Shaping an antibody Fv against uroporphyrin-III C-methyltransferase

An arginine near the end of a helix marked the binding site on uroporphyrin-III C-methyltransferase from Alphaproteobacteria. The same helix carried a tryptophan, small alanines and aspartates, with charged loops nearby. Every structure and effect on binding described here was computed, so each is a plausible estimate and none is a measurement.

Target: MAKQFDIDIARVHDEASDTDRTRLLVDRIWPRGIPKADLGHDDWIKDIAPTTELRKWFDHDPDKWREFRNRYLQELADNTDAVDRCLAWCRAGPVTLLFAAKDRDHNQAVVLRDYLKQRLKGSKS

Starting Fv: VH: QVQLVQSGAEVKKPGSSVKVSCKASGYNFTAYFMHWVRQAPGQGLEWMGWIIIGFGKTQYNEKFKGRVTITADKSTSTAYMELSSLRSEDTAVYYCARLAQDSSYWGQGTTVTVSS VL: DIQMTQSPSSLSASVGDRVTITCKASQNINNHLAWYQQKPGKAPKSLISSTSIRESGVPSRFSGSGSGTDFTLTISSLQPEDFATYFCQQGRRPPITFGQGTKVEIK

HC and LC denote the antibody's heavy and light chains, each numbered sequentially, and residues without a prefix belong to the target. Initially, the HC loops lay along the helix from D84 to A92, while the LC reached K3, D20 and P94. This Fv served as the first running best.

Design 1, HC T30->V/HC K57->R, was far less likely to bind, by the model. Valine still rested against D84 but lacked the threonine's hydrogen bond to it. Arginine kept the lysine's hydrogen bond to the D42 backbone and added a salt bridge with D43. Neither swap could be blamed separately, and both were dropped.

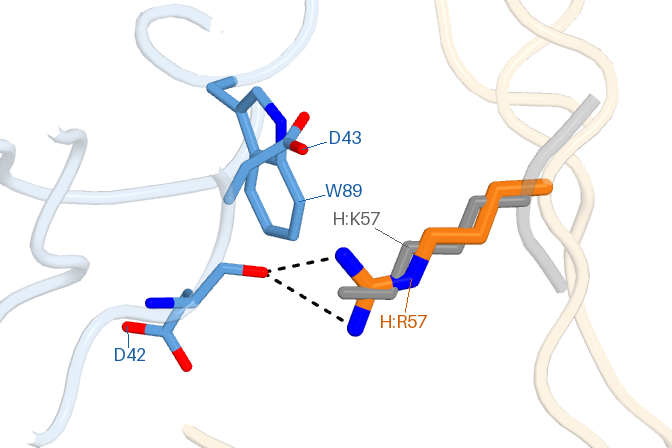
HC K57->R near D42, D43 and W89, with the old side chain gray, the new one orange and target residues blue. Each close-up shows one of several predicted models, with close polar atoms joined by dashes; the description keeps to bonds found in a majority of the models.

In design 2, HC F33->L/LC H32->Y, predicted affinity decreased. The phenylalanine had covered A88, W89 and A92, whereas the smaller leucine reached only the alanines. Tyrosine kept the histidine's contact with P94 and extended it to G93. Packing thus shifted from the helix toward the following loop, and the pair was discarded.

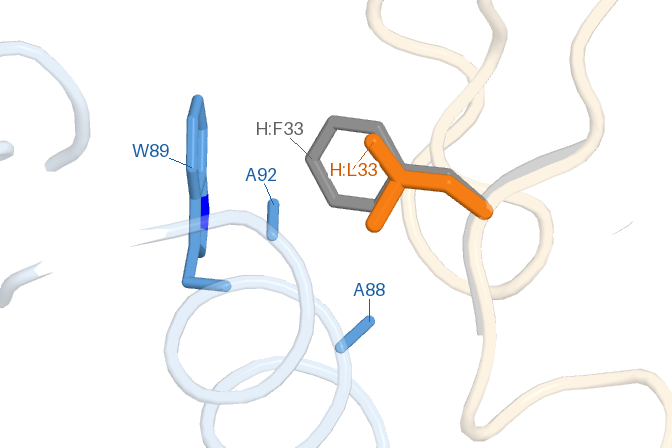
HC F33->L beside target A88, W89 and A92.

Design 3, HC T30->R/HC S103->Y/LC S50->D, was expected to hurt binding. Arginine replaced the hydrogen bond to D84 with salt bridges to D81 and D84, and aspartate made a similar exchange at K3. HC position 103 had no stable contact in either form. Exposed charges pay a price for shedding water, which may explain why the pairings brought no net benefit. The starting Fv stayed.

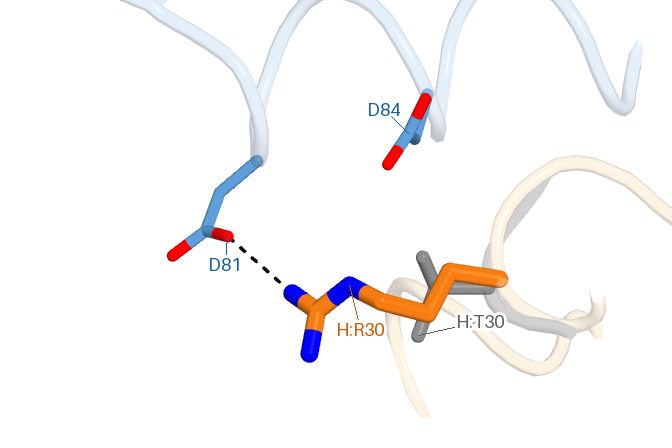
HC T30->R beside target D81 and D84.

With design 4, HC T30->N/LC R92->L, predicted affinity increased. Asparagine lay against D84 without the threonine's hydrogen bond, and leucine lay against D20 without the arginine's salt bridge. Those particular bonds were evidently dispensable, although the contacts did not explain the gain. Both swaps entered the running best.

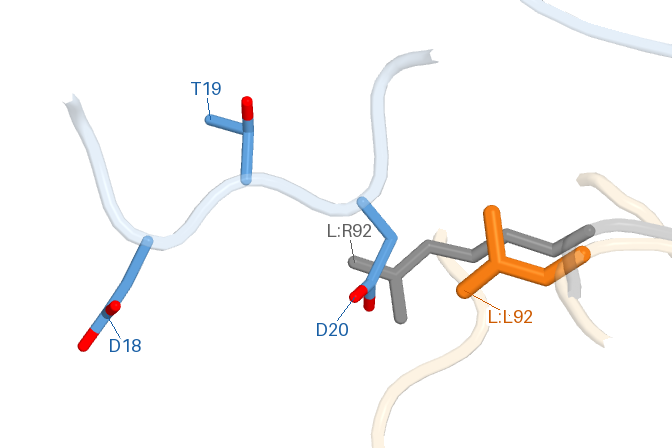
LC R92->L beside target D18, T19 and D20.

Design 5, HC I52->F, was predicted to be severely damaging. In the second HC loop, isoleucine had packed against W89, but phenylalanine met D84, R85 and A88 instead. Although HC W50 picked up W89, HC N30 lost D84 and HC K57 lost its bond to the D42 backbone. The ring was probably too bulky to fit without disturbing its neighbors, and isoleucine was retained.

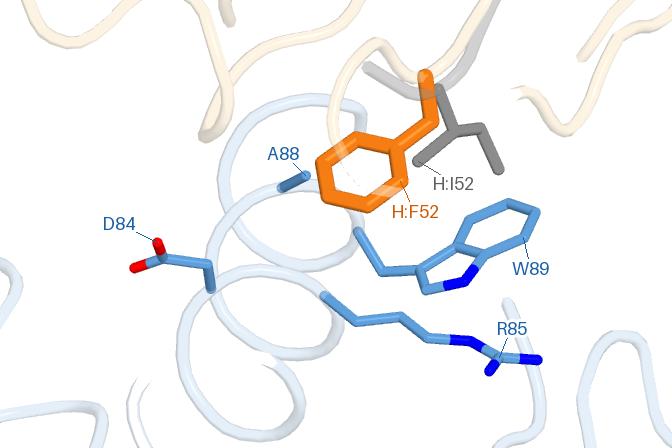
HC I52->F among target D84, R85, A88 and W89.

Design 6, HC A31->W, was expected to reduce affinity greatly. This first-loop alanine had touched D84 while its backbone bonded to R91. Tryptophan preserved both interactions and added packing against R91 and S123, yet HC N28 and HC N30 let go of D84, and LC R93 lost a salt bridge with D20. A large side chain so near the helix seemed to unseat other contacts, and the swap was rejected.

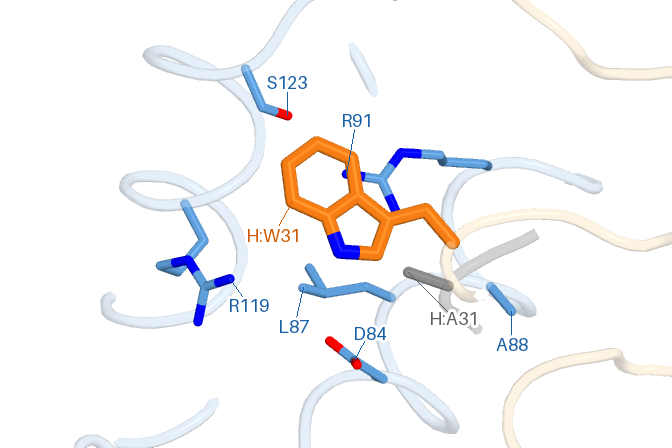
HC A31->W with target D84, L87, A88, R91 and S123.

For design 7, HC A31->G/HC F33->L, predicted affinity fell sharply. Glycine kept the backbone bond to R91 and formed another with the A88 backbone, but gave up the alanine's packing on D84. Leucine again fell short of W89. Trimming both side chains may have left too little surface against the helix, and design 4 remained the running best.

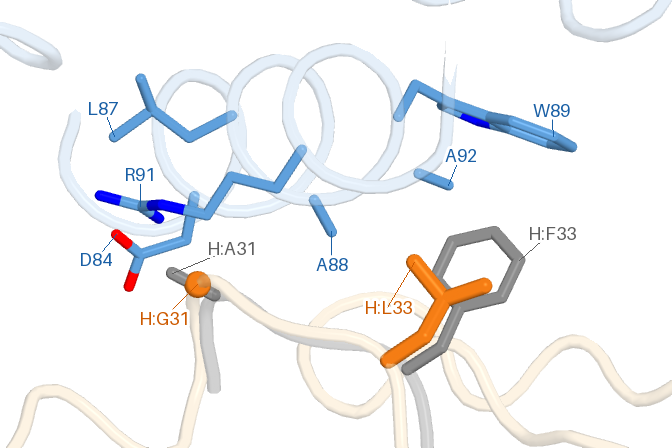
HC A31->G/HC F33->L along target D84, A88, W89, R91 and A92.

Design 8, HC N30->D/HC Y32->K, was much less likely to bind, by the model. Asparagine had touched D84, and tyrosine had both packed against and hydrogen-bonded to R91. No reliable arrangement of the new complex emerged. Repulsion was a plausible cause, since the swaps would put an acid beside D84 and a base beside R91. Neither was kept.

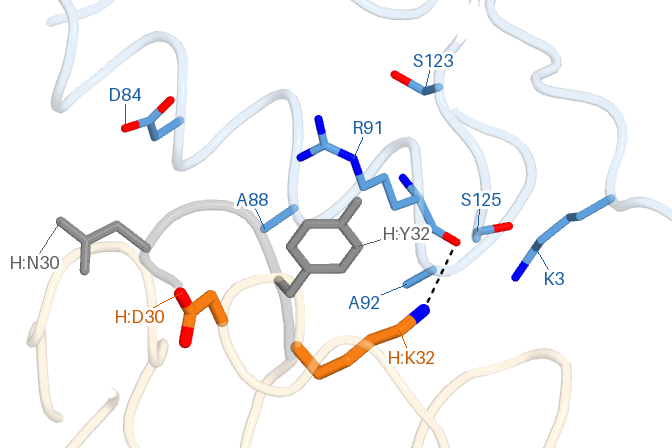
HC N30->D/HC Y32->K with target residues including D84, R91 and S125.

Design 9, LC G91->N, was expected to enhance affinity. Glycine and asparagine alike only grazed A92 from the third LC loop, so the effect was probably indirect. HC Q101 gained packing against F5 and moved a hydrogen bond from the backbone of C90 to that of A92. LC S49 bonded to Q4, while HC D102 lost its packing on K3. This became the running best.

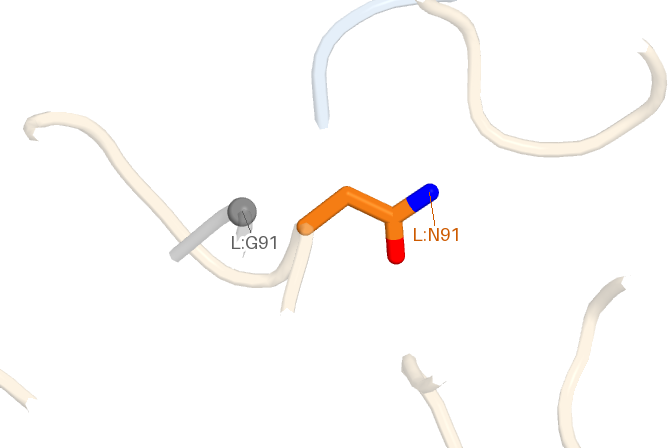
LC G91->N, with no target residue near enough to be drawn.

Design 10, HC I52->E/HC R98->G/LC L92->F, was predicted to be damaging. Glutamate lay against R85 where isoleucine had met W89, and glycine removed the arginine's faint contact with S125. Phenylalanine touched D20 and P94 just as leucine had. Putting a charge in place of a nonpolar partner for W89 may have been costly, but no swap was isolated, and all were set aside.

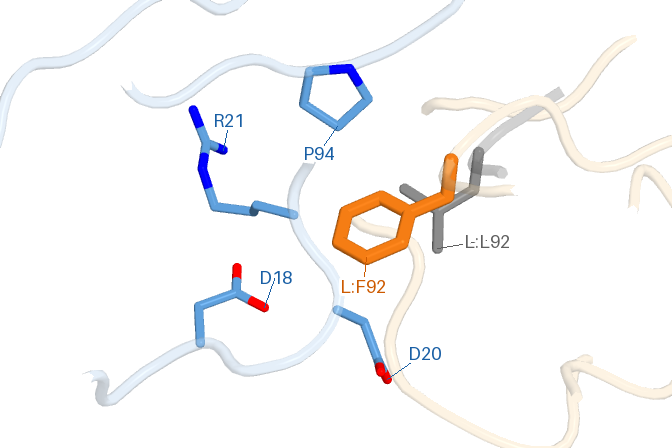
LC L92->F near target D18, D20, R21 and P94.

Design 11, HC F55->M/HC Y105->F, left predicted affinity about the same. Methionine took over the packing against R85 and also reached D43, while phenylalanine at HC position 105 settled against S125, which tyrosine had only brushed. Contact with R85 apparently did not require an aromatic ring. Design 9 remained the running best.

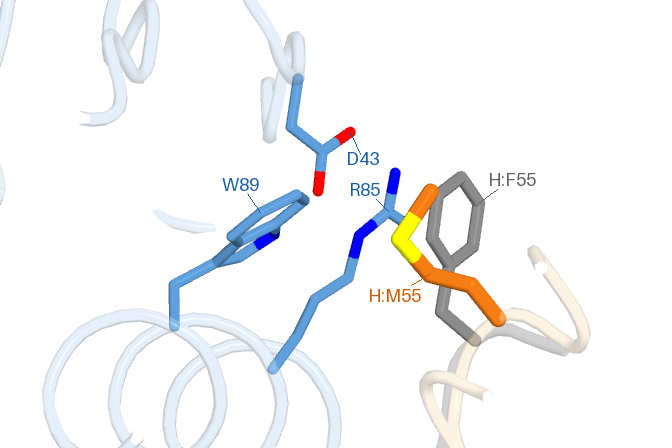
HC F55->M beside target D43, R85 and W89.

Design 12, HC A31->S/HC I53->P/LC H32->Y, was predicted to be advantageous. Serine retained the alanine's contacts, touched L87, bonded backbone to backbone with A88 and offered its hydroxyl to R91. It seemed small enough to fit against the helix while adding a polar partner. Proline, like the isoleucine before it, made no lasting target contact, though it may have stiffened its loop.

On the LC, tyrosine kept the packing on P94 and formed a hydrogen bond to D6. Elsewhere, HC K57 settled against D43 and W89, HC Q101 returned its bond from A92 to C90, and the LC lost its bonds to Q4. The same tyrosine had appeared in the unfavorable design 2, a reminder that credit belonged to the combination. All three swaps were carried forward.

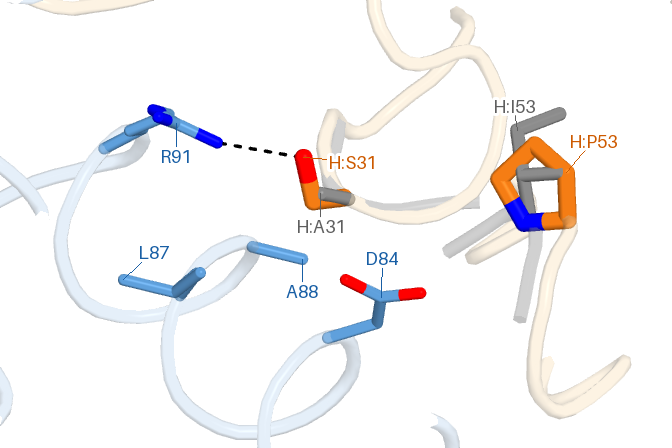
HC A31->S/HC I53->P with target D84, L87, A88 and R91.

Design 13, HC F33->L/HC F55->P/HC Y105->L, was predicted to be tolerated, with no clear gain. At HC position 33, leucine kept A88 and A92 but lost W89. Proline maintained the packing against R85, and HC L105 no longer held S125. These rings therefore seemed replaceable here, perhaps because other HC residues also covered W89. The running best did not change.

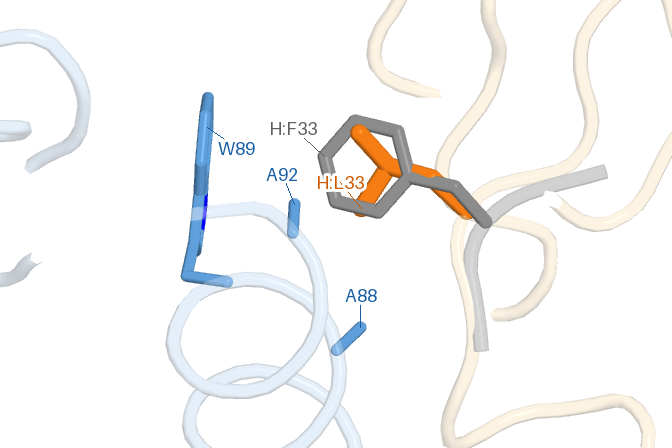
HC F33->L facing target A88, W89 and A92.

Design 14, HC A100->S, was about as likely to bind as the running best, by the model. From the third HC loop, either residue rested against R91. The added hydroxyl found no target partner, which was consistent with the neutral result, and alanine stayed.

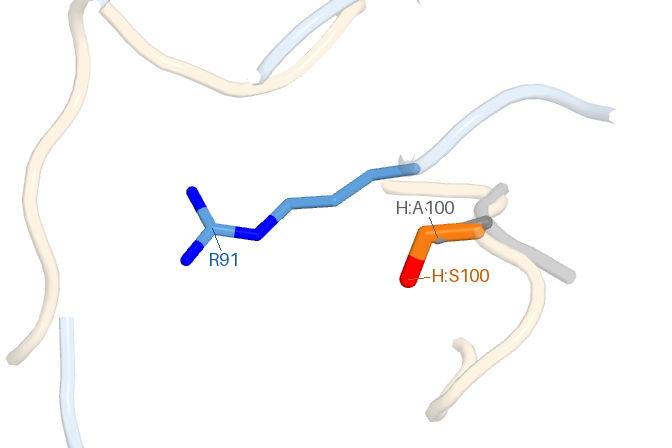
HC A100->S beside target R91.

Design 15, HC F33->L/HC I52->A/HC A100->S, was expected neither to help nor to hurt. Leucine kept only A92, alanine lost the isoleucine's contact with W89, and serine traded packing on R91 for a hydrogen bond to its backbone. HC F55 now met W89, possibly compensating for the shortened side chains. The swaps were not adopted.

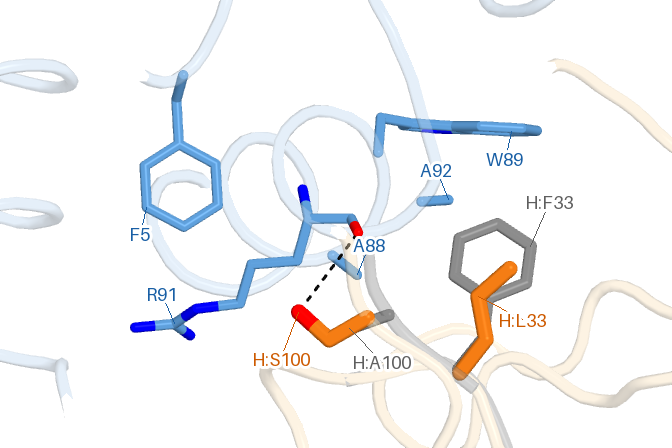
HC F33->L/HC A100->S with target F5, A88, W89, R91 and A92.

In design 16, HC Q101->D/HC D102->L/LC S49->W, predicted affinity decreased steeply. Glutamine had packed against F5 and G93, bonded to the C90 backbone, and used its own backbone to hold K3 and R91. HC D102 had touched K3 and F5, while LC S49 had no persistent contact. The altered Fv could not be placed with confidence. Disruption of the glutamine's network was a reasonable suspect, though the other swaps could have contributed, and none was retained.

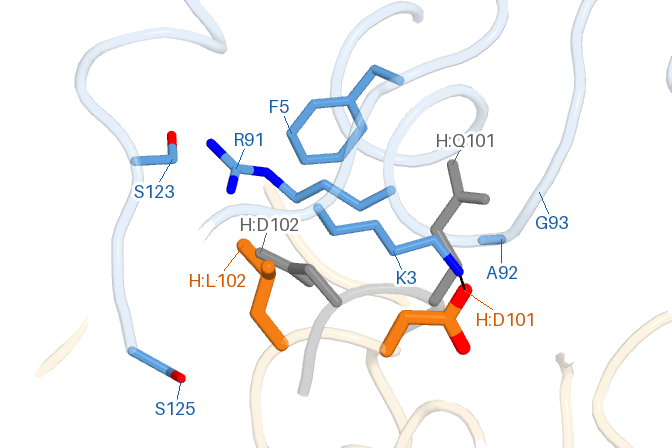
HC Q101->D/HC D102->L with target residues including K3, F5, R91 and G93.

Design 17, HC F33->Y/HC I52->V/LC E55->F, was expected to hurt binding badly. HC F33 had covered A88, W89 and A92, HC I52 had met W89, and LC E55 had made no regular contact. The modelled complex was too uncertain to show new contacts. A tyrosine hydroxyl might have suited this nonpolar patch poorly, but the cause remained unresolved, and the swaps were dropped.

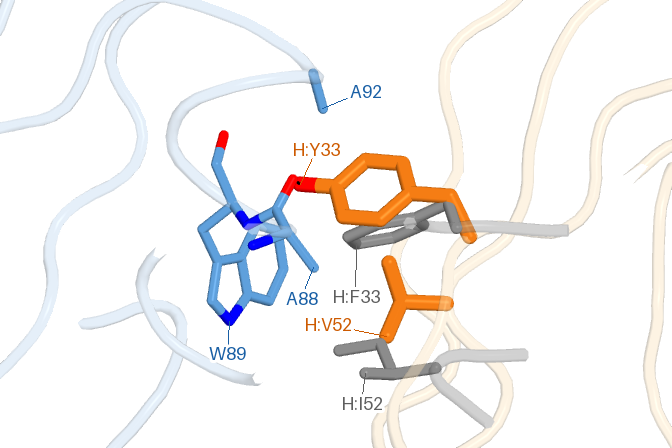
HC F33->Y/HC I52->V near target A88, W89 and A92.

Design 12 was the best overall, carrying HC T30->N/HC A31->S/HC I53->P/LC H32->Y/LC G91->N/LC R92->L. Its interface was confidently predicted, and by the model it was far more likely to bind than the starting Fv.

Final Fv: VH: QVQLVQSGAEVKKPGSSVKVSCKASGYNFNSYFMHWVRQAPGQGLEWMGWIIPGFGKTQYNEKFKGRVTITADKSTSTAYMELSSLRSEDTAVYYCARLAQDSSYWGQGTTVTVSS VL: DIQMTQSPSSLSASVGDRVTITCKASQNINNYLAWYQQKPGKAPKSLISSTSIRESGVPSRFSGSGSGTDFTLTISSLQPEDFATYFCQQNLRPPITFGQGTKVEIK

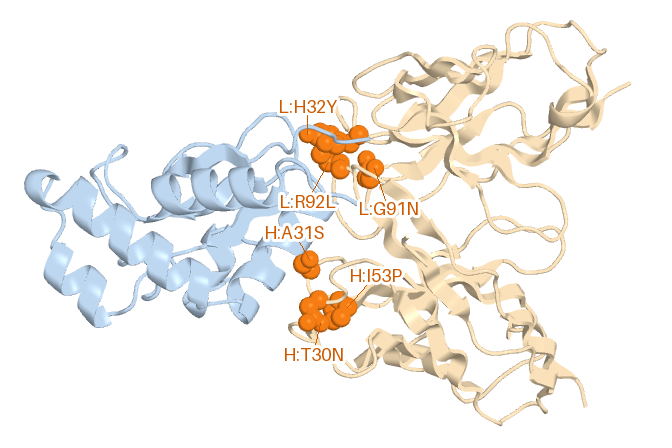
The whole final complex, with the target pale blue, the binder pale orange and side chains that differ from the start as orange spheres.

The predictions favored a close fit along the helix from D84 to A92, centered on R91. That arginine was met by a small hydroxyl side chain at HC 31, tyrosine at HC 32, alanine or serine at HC 100, and glutamine at HC 101. Neutral asparagines at HC 28 and HC 30 suited D84. Nonpolar residues at HC 33, HC 50 and HC 52 covered the W89 patch, with some trimming tolerated in the improved background. On the LC, the favored combination placed Y32 and L92 against target P94, N91 near target A92, and R93 beside target D20 and D42.

The predictions argued most directly against large rings at HC 31 and HC 52. With less certainty, because those swaps came in groups, they also disfavored charges at HC 30, HC 32 and HC 52, and replacement of HC Q101. Added salt bridges were no guarantee of higher predicted affinity, and modest side chains that preserved the fit around R91 were the better choice.